A binder for this site on UPF0250 protein ENI98_02505, from a Gammaproteobacteria bacterium, faces a mixed chemical problem. Greasy side chains lie among lysines, glutamates and an arginine on a row of strands, with helices and polar loops alongside. Covering the oily parts risks taking water away from the charged ones.

The target: MSTENTLFEFPCEFPLKVMGRHAGEFENHVRQIVARHVDEAEILESKSRPSNNGNFLSVTVIIQAQSKQQLDRIYLDLNASNAVLMTL

The starting antibody Fv: VH: QVQLQQSGPGLVKPSQTLSLTCAISGDSLDSSGIFRNWIRQSPSRGLEWLGRIYPLIPDFNDYALSVKSRITINPDTSKNQFSLQLNSVTPEDTAVYYCARERYTIWTYEFIWGQGTLVTVSS VL: DIQMTQSPSSLSASVGDRVTITCRASQTVSILLAWYQQKPGKAPKLLIYATSKLQSGVPSRFSGSGSGTDFTLTISSLQPEDFATYYCQQYLDPLTFGQGTKVEIK

Here is the predicted structure of the unmutated complex.
């Protein structure tokens, strides 16, 4: 994932948006992945919303991101999860 | 040079179904990170988001609570189009209807609107 | 749904004035707040995303600030072409617009 965008300076608030099937512990699974790379005090907000038919869950975890490298590692772990259908 | 071209009737009778189509050029309907939206605008309600779909994930849709019981948004990948159906319309559904391309990435946000279609609901 | 409330609903100002429009969310939307300009007969145009990031081609007299629930659009020196209606929009979950603020030039 490229971060050649000069409009963002770290630290900054960054919304991690992740979609998966609304089954079991998906929101908690996402939060656990994020927590591997982000101190608890820097996980600012966590919300989820089911799709209209209830089959999918959109999870948003808002963090205080410290660097591009931190974000890259989070996205690598999220994308490696079989439970994750998509990251934004 | 992504373009959204809307089509559909501008006059609909009360209790009937409002149907509009949004044709896409310069972009693929099911592109990654792209949501397909419908919004309407009237003098009394301003801009009102109606709903969206994410074509890459079939059956993923979000509808506004105010219209959830009456709205359907469908993709048509073979025609590179998506549609709006709003059932059981009343004159309060009179508005300019917009389709829109919402691109969400980790770094940017983009919202490109169609030209708008005035739909009048009257007998 | 997250409700967005703008104020004022309309204002009049002179060319060169500093104009401030506020937007309040019913719950936190973090920084996921956009501002749009709409002129009569046209679709809205995105000015600002992520609270403060100017879209390409938008003049630097436009700026945005805020976070969480309270947001501000500022036009530092109003120009005649800035006569328009301005809308805020949250895109955290899923999407809602403010009621709009009409800016009229005296």
């Amino acid at each position: 994932m490229s971060t050649e965008n000069t409009l963002f300076e770290f630290p900054c608030e960054f919304p991690l948006k992740v979609m998966g099937r609304h089954a079991g512990e998906f929101e908690n699974h996402v939060r656990q992945i994020v927590a591997r790379h982000v101190d608890e005090a820097e996980i600012l907000e966590s919300k989820s919303r089911p799709s209209n038919n209830g089959n999918f869950l959109s999870v948003t975890v808002i963090i205080q991101a410290q660097s591009k490298q931190q974000l890259d590692r989070i996205y690598l772990d999220l994308n490696a999860s079989n439970a994750v259908l998509m990251t934004l | 040079q992504v373009q959204l071209q809307q089509s559909g009737p501008g006059l609909v009778k009360p209790s009937q179904t409002l149907s509009l189509t949004c044709a896409i050029s310069g972009d693929s309907l099911d592109s990654s990170g792209i949501f397909r939206n419908w919004i309407r605008q009237s003098p009394s309600r301003g801009l009102e988001w109606l709903g969206r779909i994410y074509p890459l994930i079939p059956d993923f849709n979000d509808y506004a609570l105010s219209v959830k019981s009456r709205i359907t948004i469908n993709p048509d990948t073979s025609k590179n189009q998506f549609s709006l159906q709003l059932n059981s319309v009343t004159p309060e559904d009179t508005a300019v209807y917009y389709c829109a391309r919402e691109r969400y990435t980790i770094w940017t946000y983009e919202f490109i609107w169609g030209q708008g279609t005035l739909v009048t609901v009257s007998s | 749904d997250i409700q967005m409330t703008q104020s004022p609903s309309s204002l009049s100002a002179s060319v060169g004035d500093r104009v401030t429009i506020t937007c309040r969310a019913s719950q936190t939307v973090s920084i996921l707040l956009a501002w749009y300009q709409q002129k009569p007969g046209k679709a809205p145009k995105l000015l600002i995303y992520a609270t403060s990031k100017l879209q390409s081609g938008v003049p630097s007299r436009f700026s945005g600030s805020g976070s969480g629930t309270d947001f501000t659009l500022t036009i530092s020196s109003l120009q005649p072409e800035d006569f328009a209606t301005y809308y805020c929009q949250q895109y955290l979950d899923p999407l809602t617009f403010g009621q709009g603020t009409k800016v009229e030039i005296k």

H: and L: mark the antibody's heavy and light chains, each numbered sequentially, and unprefixed residues belong to the target. All structures and outcomes here were computed, with a score for the predicted interface standing in for an experiment. Each design was built on, and compared with, the best one up to that point, the working design.

The first design, H:I106→P in CDR-H3, was computed to be favorable. The isoleucine had rested against F14 and Y75. Proline kept F14 and traded Y75 for L88, while elsewhere H:R52 no longer sat close to the similarly charged R49. Proline restricts the backbone, so it may have steadied the loop in a useful shape. This became the working design.

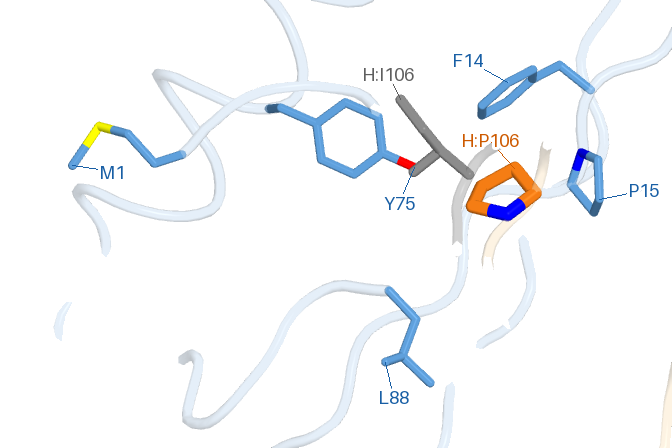
H:I106→P near F14, Y75 and L88, with the old side chain in gray, the new one in orange and target residues in blue. These views use one predicted model apiece and draw its polar contacts as dashes; the discussion ignores those that don't recur across predictions.

Pairing H:S32→Y in CDR-H1 with L:Y91→V in CDR-L3 proved inferior by the score. The tyrosine reached M86 and hydrogen-bonded to the T87 backbone, where serine had made no lasting contact. The valine's backbone bonded to K17, but neighboring L:L92 lost its own bond to K17 and its contact with I62. Those losses may have outweighed the gains.

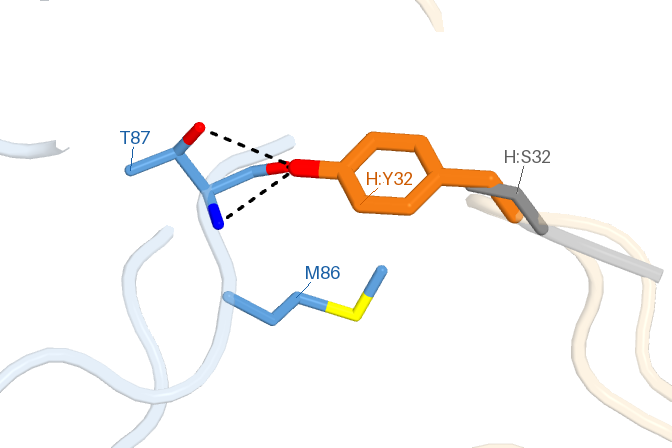
H:S32→Y with M86 and T87.

H:G33→K in CDR-H1 and L:L32→F in CDR-L1 were together computed to be unfavorable. Lysine only grazed L88, as glycine had, and phenylalanine met P15, as leucine had. The added bulk found no new partner, while L:Q27 lost a hydrogen bond to K47 and L:S30 left I62.

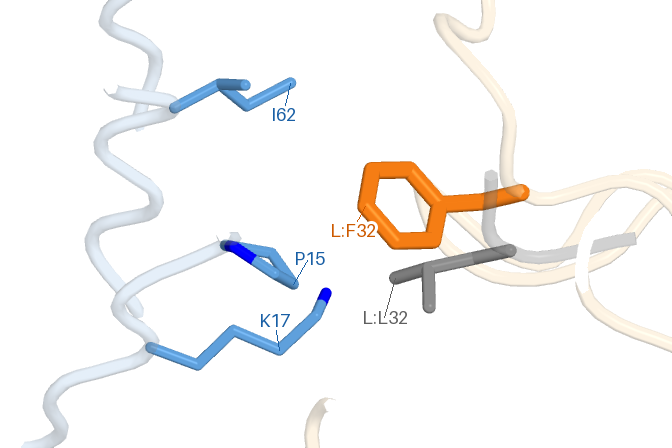
L:L32→F beside P15, K17 and I62.

The combination of H:F60→Y in CDR-H2 and H:Y104→E in CDR-H3 was superior by the score. Tyrosine retained the phenylalanine's contacts with M19 and F56 and added S51. Glutamate stayed against L88 and replaced a ring lying on K17 with a salt bridge to it. That charge pairing is a plausible reason for the gain, although neither mutation was tried alone. Both entered the working design.

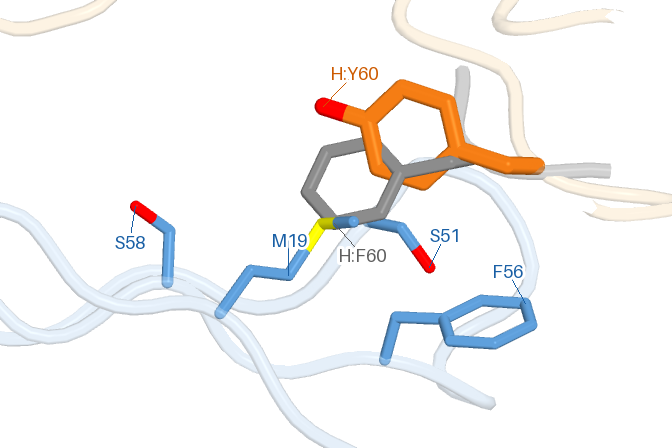
H:F60→Y among M19, S51, F56 and S58.

On its own, L:L92→D in CDR-L3 was computed to be unfavorable. Aspartate formed a salt bridge with K47, but the backbone hydrogen bond from this position to K17 disappeared. An exposed ion pair competes with water, and this one apparently did not repay the loss.

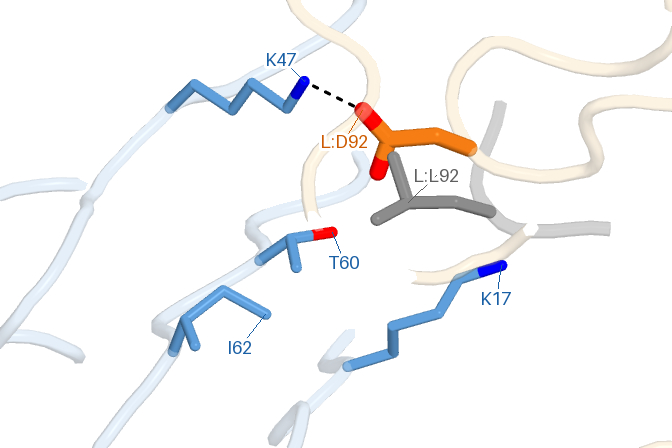
L:L92→D with K17, K47, T60 and I62.

A design with L:S30→G in CDR-L1 and L:L92→R also came out inferior by the score. Glycine gave up serine's contacts with P15 and I62, merely brushing the surface. Arginine paired with E45 and touched I62, but it brought a positive charge near K47 and lost the backbone bond to K17. Either mutation could have been responsible.

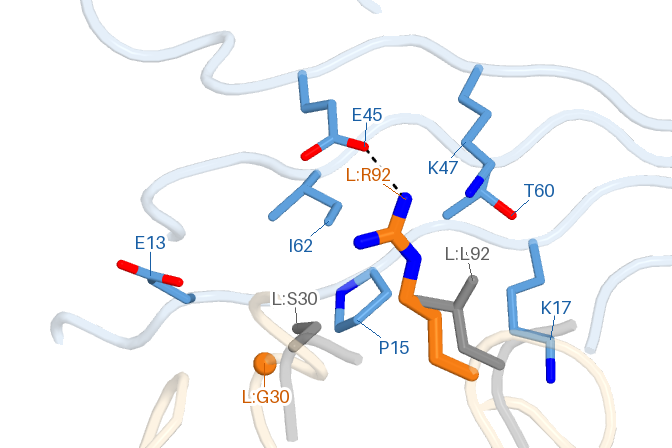
L:S30→G and L:L92→R near E13, P15, K17, E45, K47 and I62.

H:N61→T in CDR-H2 left the score essentially unchanged, and the working design kept its asparagine. Threonine preserved the backbone-to-backbone hydrogen bond with N52 while dropping the additional bond to that residue, which suggests the extra bond contributed little.

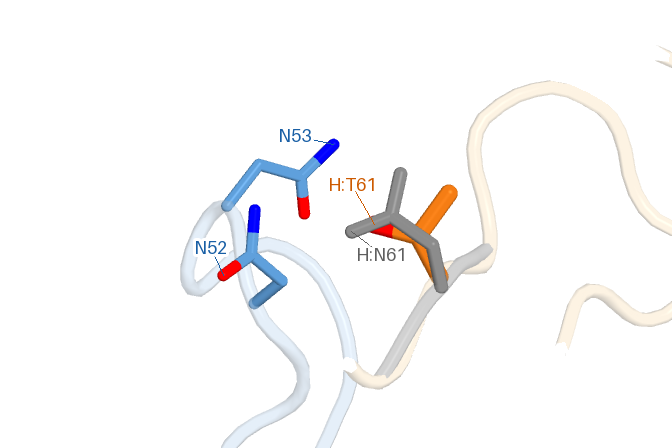
H:N61→T next to N52 and N53.

The conservative swap L:L32→I was computed to be unfavorable. Leucine had touched both P15 and K17, whereas isoleucine reached only P15. The two are equally large and similarly greasy, so shape probably mattered: isoleucine branches closer to the backbone.

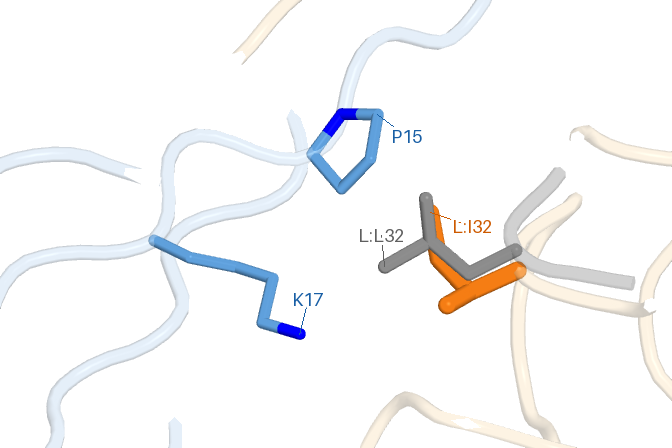
L:L32→I beside P15 and K17.

Next came H:G33→N, L:S30→V and, in CDR-L3, L:P94→L, a set that was superior by the score. Asparagine hydrogen-bonded to the T87 backbone, where glycine had had no regular partner. Valine extended serine's contacts with P15 and I62 to include E13 and F14, as suits a nonpolar side chain on a largely greasy patch. Leucine lay against R49, which proline had only skimmed. Any of them could have helped, and all were carried into the working design.

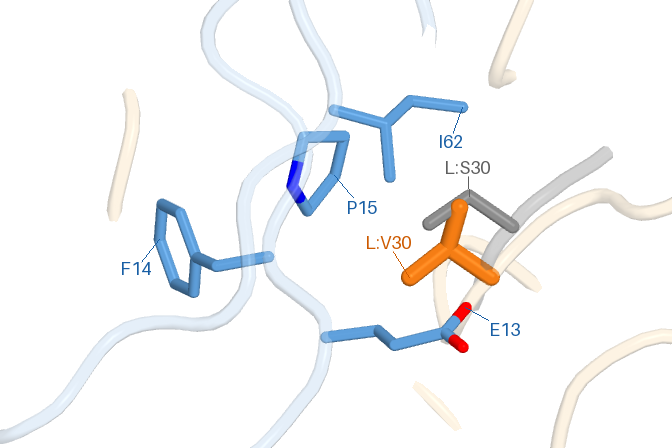
L:S30→V with E13, F14, P15 and I62.

H:T105→S in CDR-H3, together with L:Y91→L, was inferior by the score. Serine remained at the fringe of the interface near L88, much like threonine, and leucine kept the tyrosine's backbone bond to K17. L:L92 slipped off P15, but other contacts appeared, so the interface offered no clear explanation.

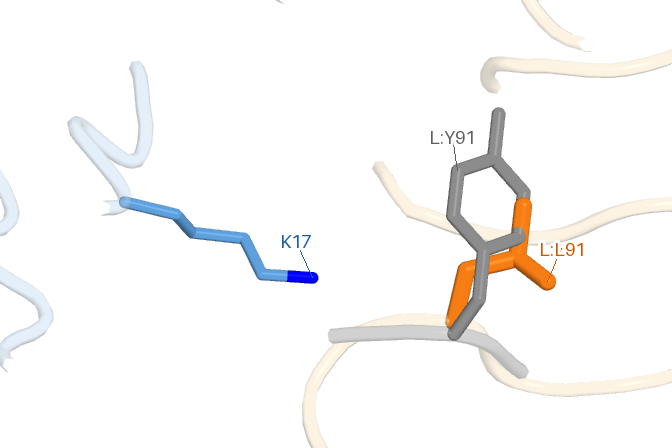
L:Y91→L and K17.

The score was about level for the framework mutation L:Y49→R combined with L:L92→F, and neither was retained. Arginine came only marginally into contact with E4, from a position previously off the interface. Phenylalanine preserved the P15 contact and the backbone bond to K17 while spreading over K47, T60 and I62. There seemed to be room for a ring, though the pair brought no net benefit.

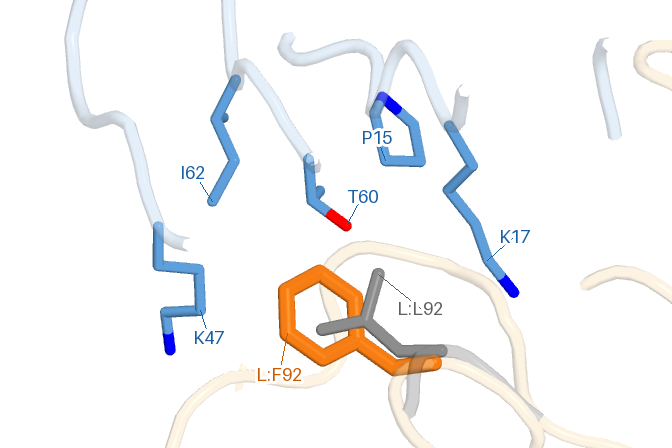
L:L92→F among P15, K17, K47, T60 and I62.

Combining H:P106→M, L:V30→A and, in CDR-L3, L:D93→W was computed to be unfavorable. Methionine kept Y75 but exchanged T87 and L88 for F14 and L71, and adjacent H:W107 lost F14 and Y75, perhaps crowded out. Alanine retained only P15 from the valine's patch. Tryptophan covered K47, S48, R49 and T60 at the expense of the aspartate's salt bridge with R49. Each mutation thus had a possible cost.

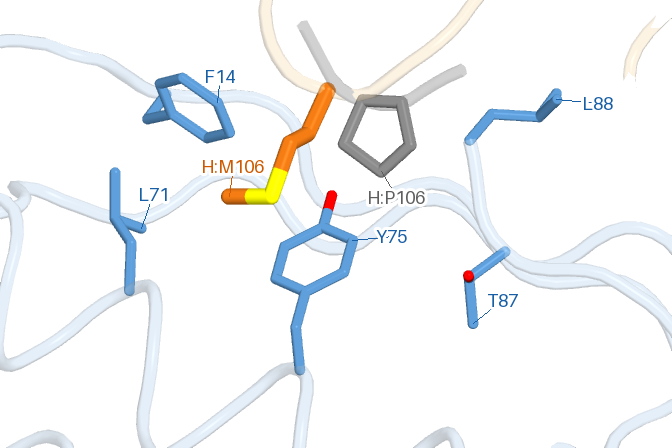
H:P106→M with F14, L71, Y75, T87 and L88.

H:Y60→L was computed to be roughly neutral, so the tyrosine stayed. Leucine let go of S51 but still covered M19 and F56. Hydrophobic contact with those residues appeared to matter more than an aromatic ring or a hydroxyl.

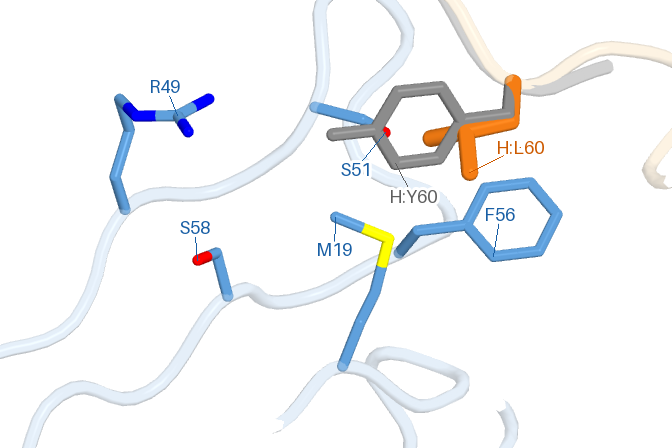
H:Y60→L near M19, R49, S51, F56 and S58.

A design carrying H:F35→P in CDR-H1, plus L:V30→N and L:I31→S in CDR-L1, was far inferior by the score. Proline abandoned the phenylalanine's contacts with M86 and L88. Asparagine left the valine's patch to hydrogen-bond with E45, and serine traded the isoleucine's F8 contact for E13, including a backbone bond. The antibody settled in a different position, and CDR-H2 lost backbone bonds to N52 and N53. Removing hydrophobic support from both chains at once likely unseated it.

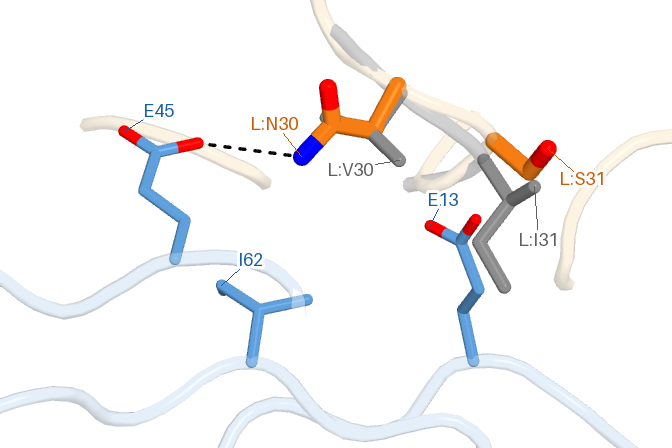
L:V30→N and L:I31→S near E13, E45 and I62, with the old binder overlaid on the new pose.

H:N33→Q, H:D59→G and H:W107→Y, one in each heavy-chain CDR, made little difference to the score and were not adopted. Glutamine kept the bond to the T87 backbone and added M86. Glycine maintained the bond to N53, which needed only its backbone. Tyrosine lost the tryptophan's contact with T3 but still met F8, F14, K68, L71 and Y75, and hydrogen-bonded to D72. The main interactions survived, which may explain the tie.

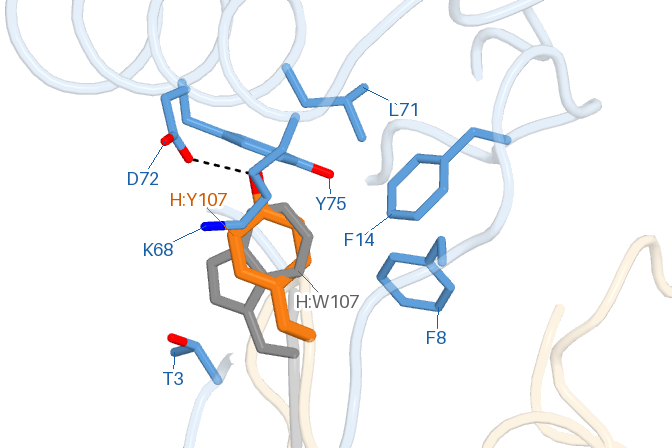
H:W107→Y with T3, F8, F14, K68, L71, D72 and Y75.

L:L32→Y with L:L92→R was computed to be unfavorable. Tyrosine held P15 but lost the leucine's contact with K17, while arginine kept the backbone bond to K17 but lost P15. The antibody also moved on the target, breaking the H:D59 bond to N53. The original leucines may simply have fitted this stretch of strand better.

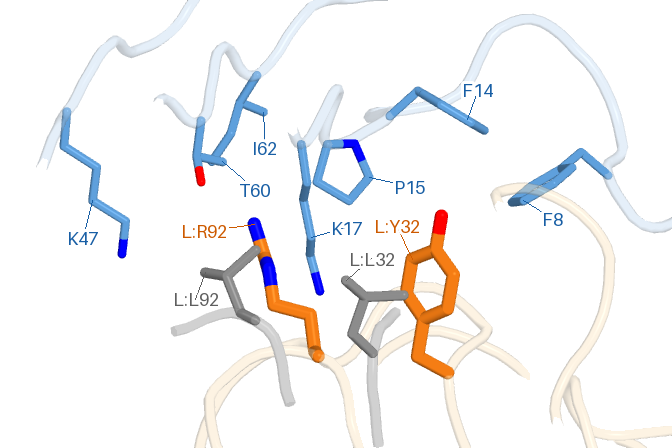
L:L32→Y and L:L92→R around F14, P15, K17, K47 and I62.

The score rated H:Y54→R in CDR-H2, made with H:W107→G and L:L94→M, as inferior. Arginine kept the tyrosine's M86 contact and added M19, and methionine lay along R49 as leucine had. Glycine, however, vacated the whole surface that tryptophan had covered, including F8, F14, L71 and Y75. That was the likeliest cause, though it was not isolated.

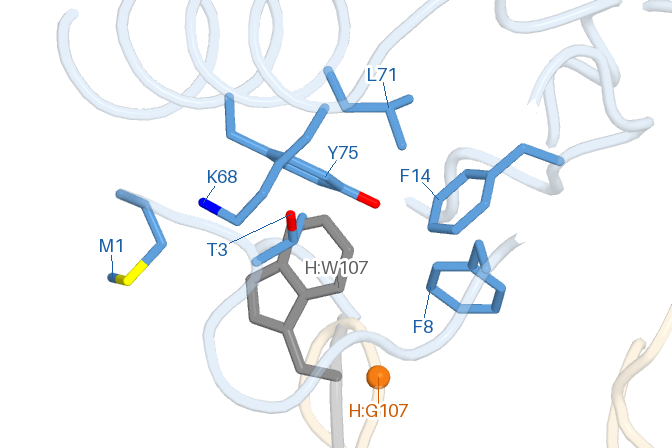
H:W107→G with T3, F8, F14, K68, L71 and Y75.

H:N61→L, H:E104→Y and L:L32→F were together computed to be strongly unfavorable. Leucine still touched N52 but lost the asparagine's hydrogen bonds, including the backbone one that threonine had preserved. Restoring tyrosine removed the salt bridge with K17, and phenylalanine kept P15 but swapped K17 for F8. H:N33 also lost its bond to T87. These polar losses probably added up.

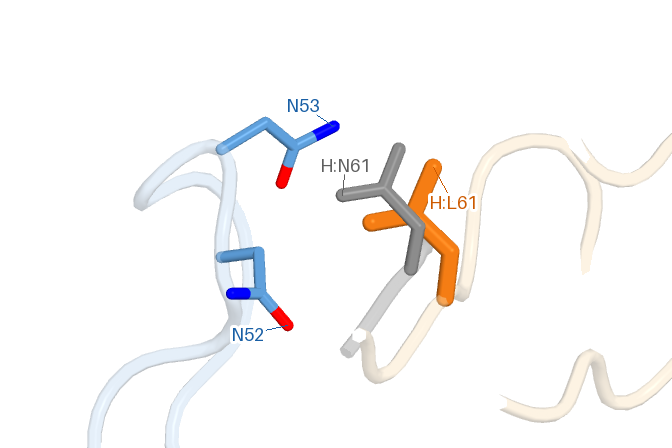
H:N61→L beside N52 and N53.

The best design overall therefore carried H:G33→N, H:F60→Y, H:Y104→E, H:I106→P, L:S30→V and L:P94→L. It was far superior to the start by the score, and its interface was predicted with confidence.

Its sequence: VH: QVQLQQSGPGLVKPSQTLSLTCAISGDSLDSSNIFRNWIRQSPSRGLEWLGRIYPLIPDYNDYALSVKSRITINPDTSKNQFSLQLNSVTPEDTAVYYCARERETPWTYEFIWGQGTLVTVSS VL: DIQMTQSPSSLSASVGDRVTITCRASQTVVILLAWYQQKPGKAPKLLIYATSKLQSGVPSRFSGSGSGTDFTLTISSLQPEDFATYYCQQYLDLLTFGQGTKVEIK

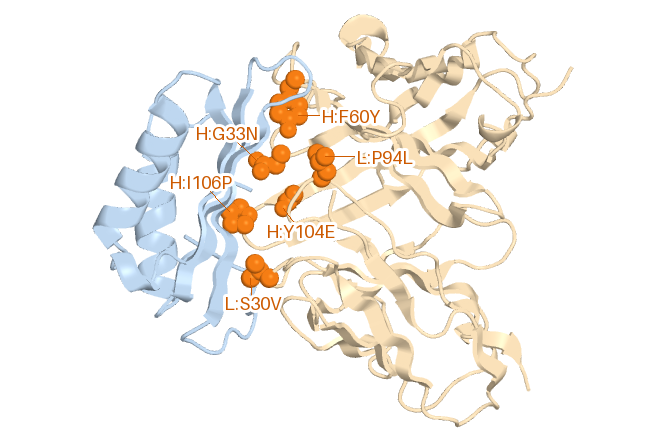
The final complex, with the target in pale blue, the binder in pale orange and side chains that differ from the start as orange spheres.

For this target, the predictions favor hydrophobic cover on several separate patches. A large aromatic at H:107, tryptophan or apparently tyrosine, suits the surface formed by F8, F14, L71 and Y75. Proline beside it at H:106 was the only mutation shown to help on its own. Tyrosine or leucine serves at H:60 over M19 and F56, and the best design kept H:F35 against M86 and L88. Around P15, the preferred light-chain arrangement has valine at L:30, leucine at L:32, and leucine or possibly phenylalanine at L:92.

Between those patches, the predictions favor well-placed polar partners: glutamate at H:104 for K17, aspartate at L:93 for R49, and an amide at H:33 for the T87 backbone, although none was tested in isolation. Backbone bonds from CDR-L3 to K17 and from CDR-H2 to N52 and N53 also look worth preserving. The things to avoid are a charge at L:92, isoleucine or an aromatic at L:32, and stripping the hydrophobic side chains from H:35, H:107 or L:30. A new salt bridge or a longer set of contacts did not reliably improve predicted binding when an existing interaction was given up to make it.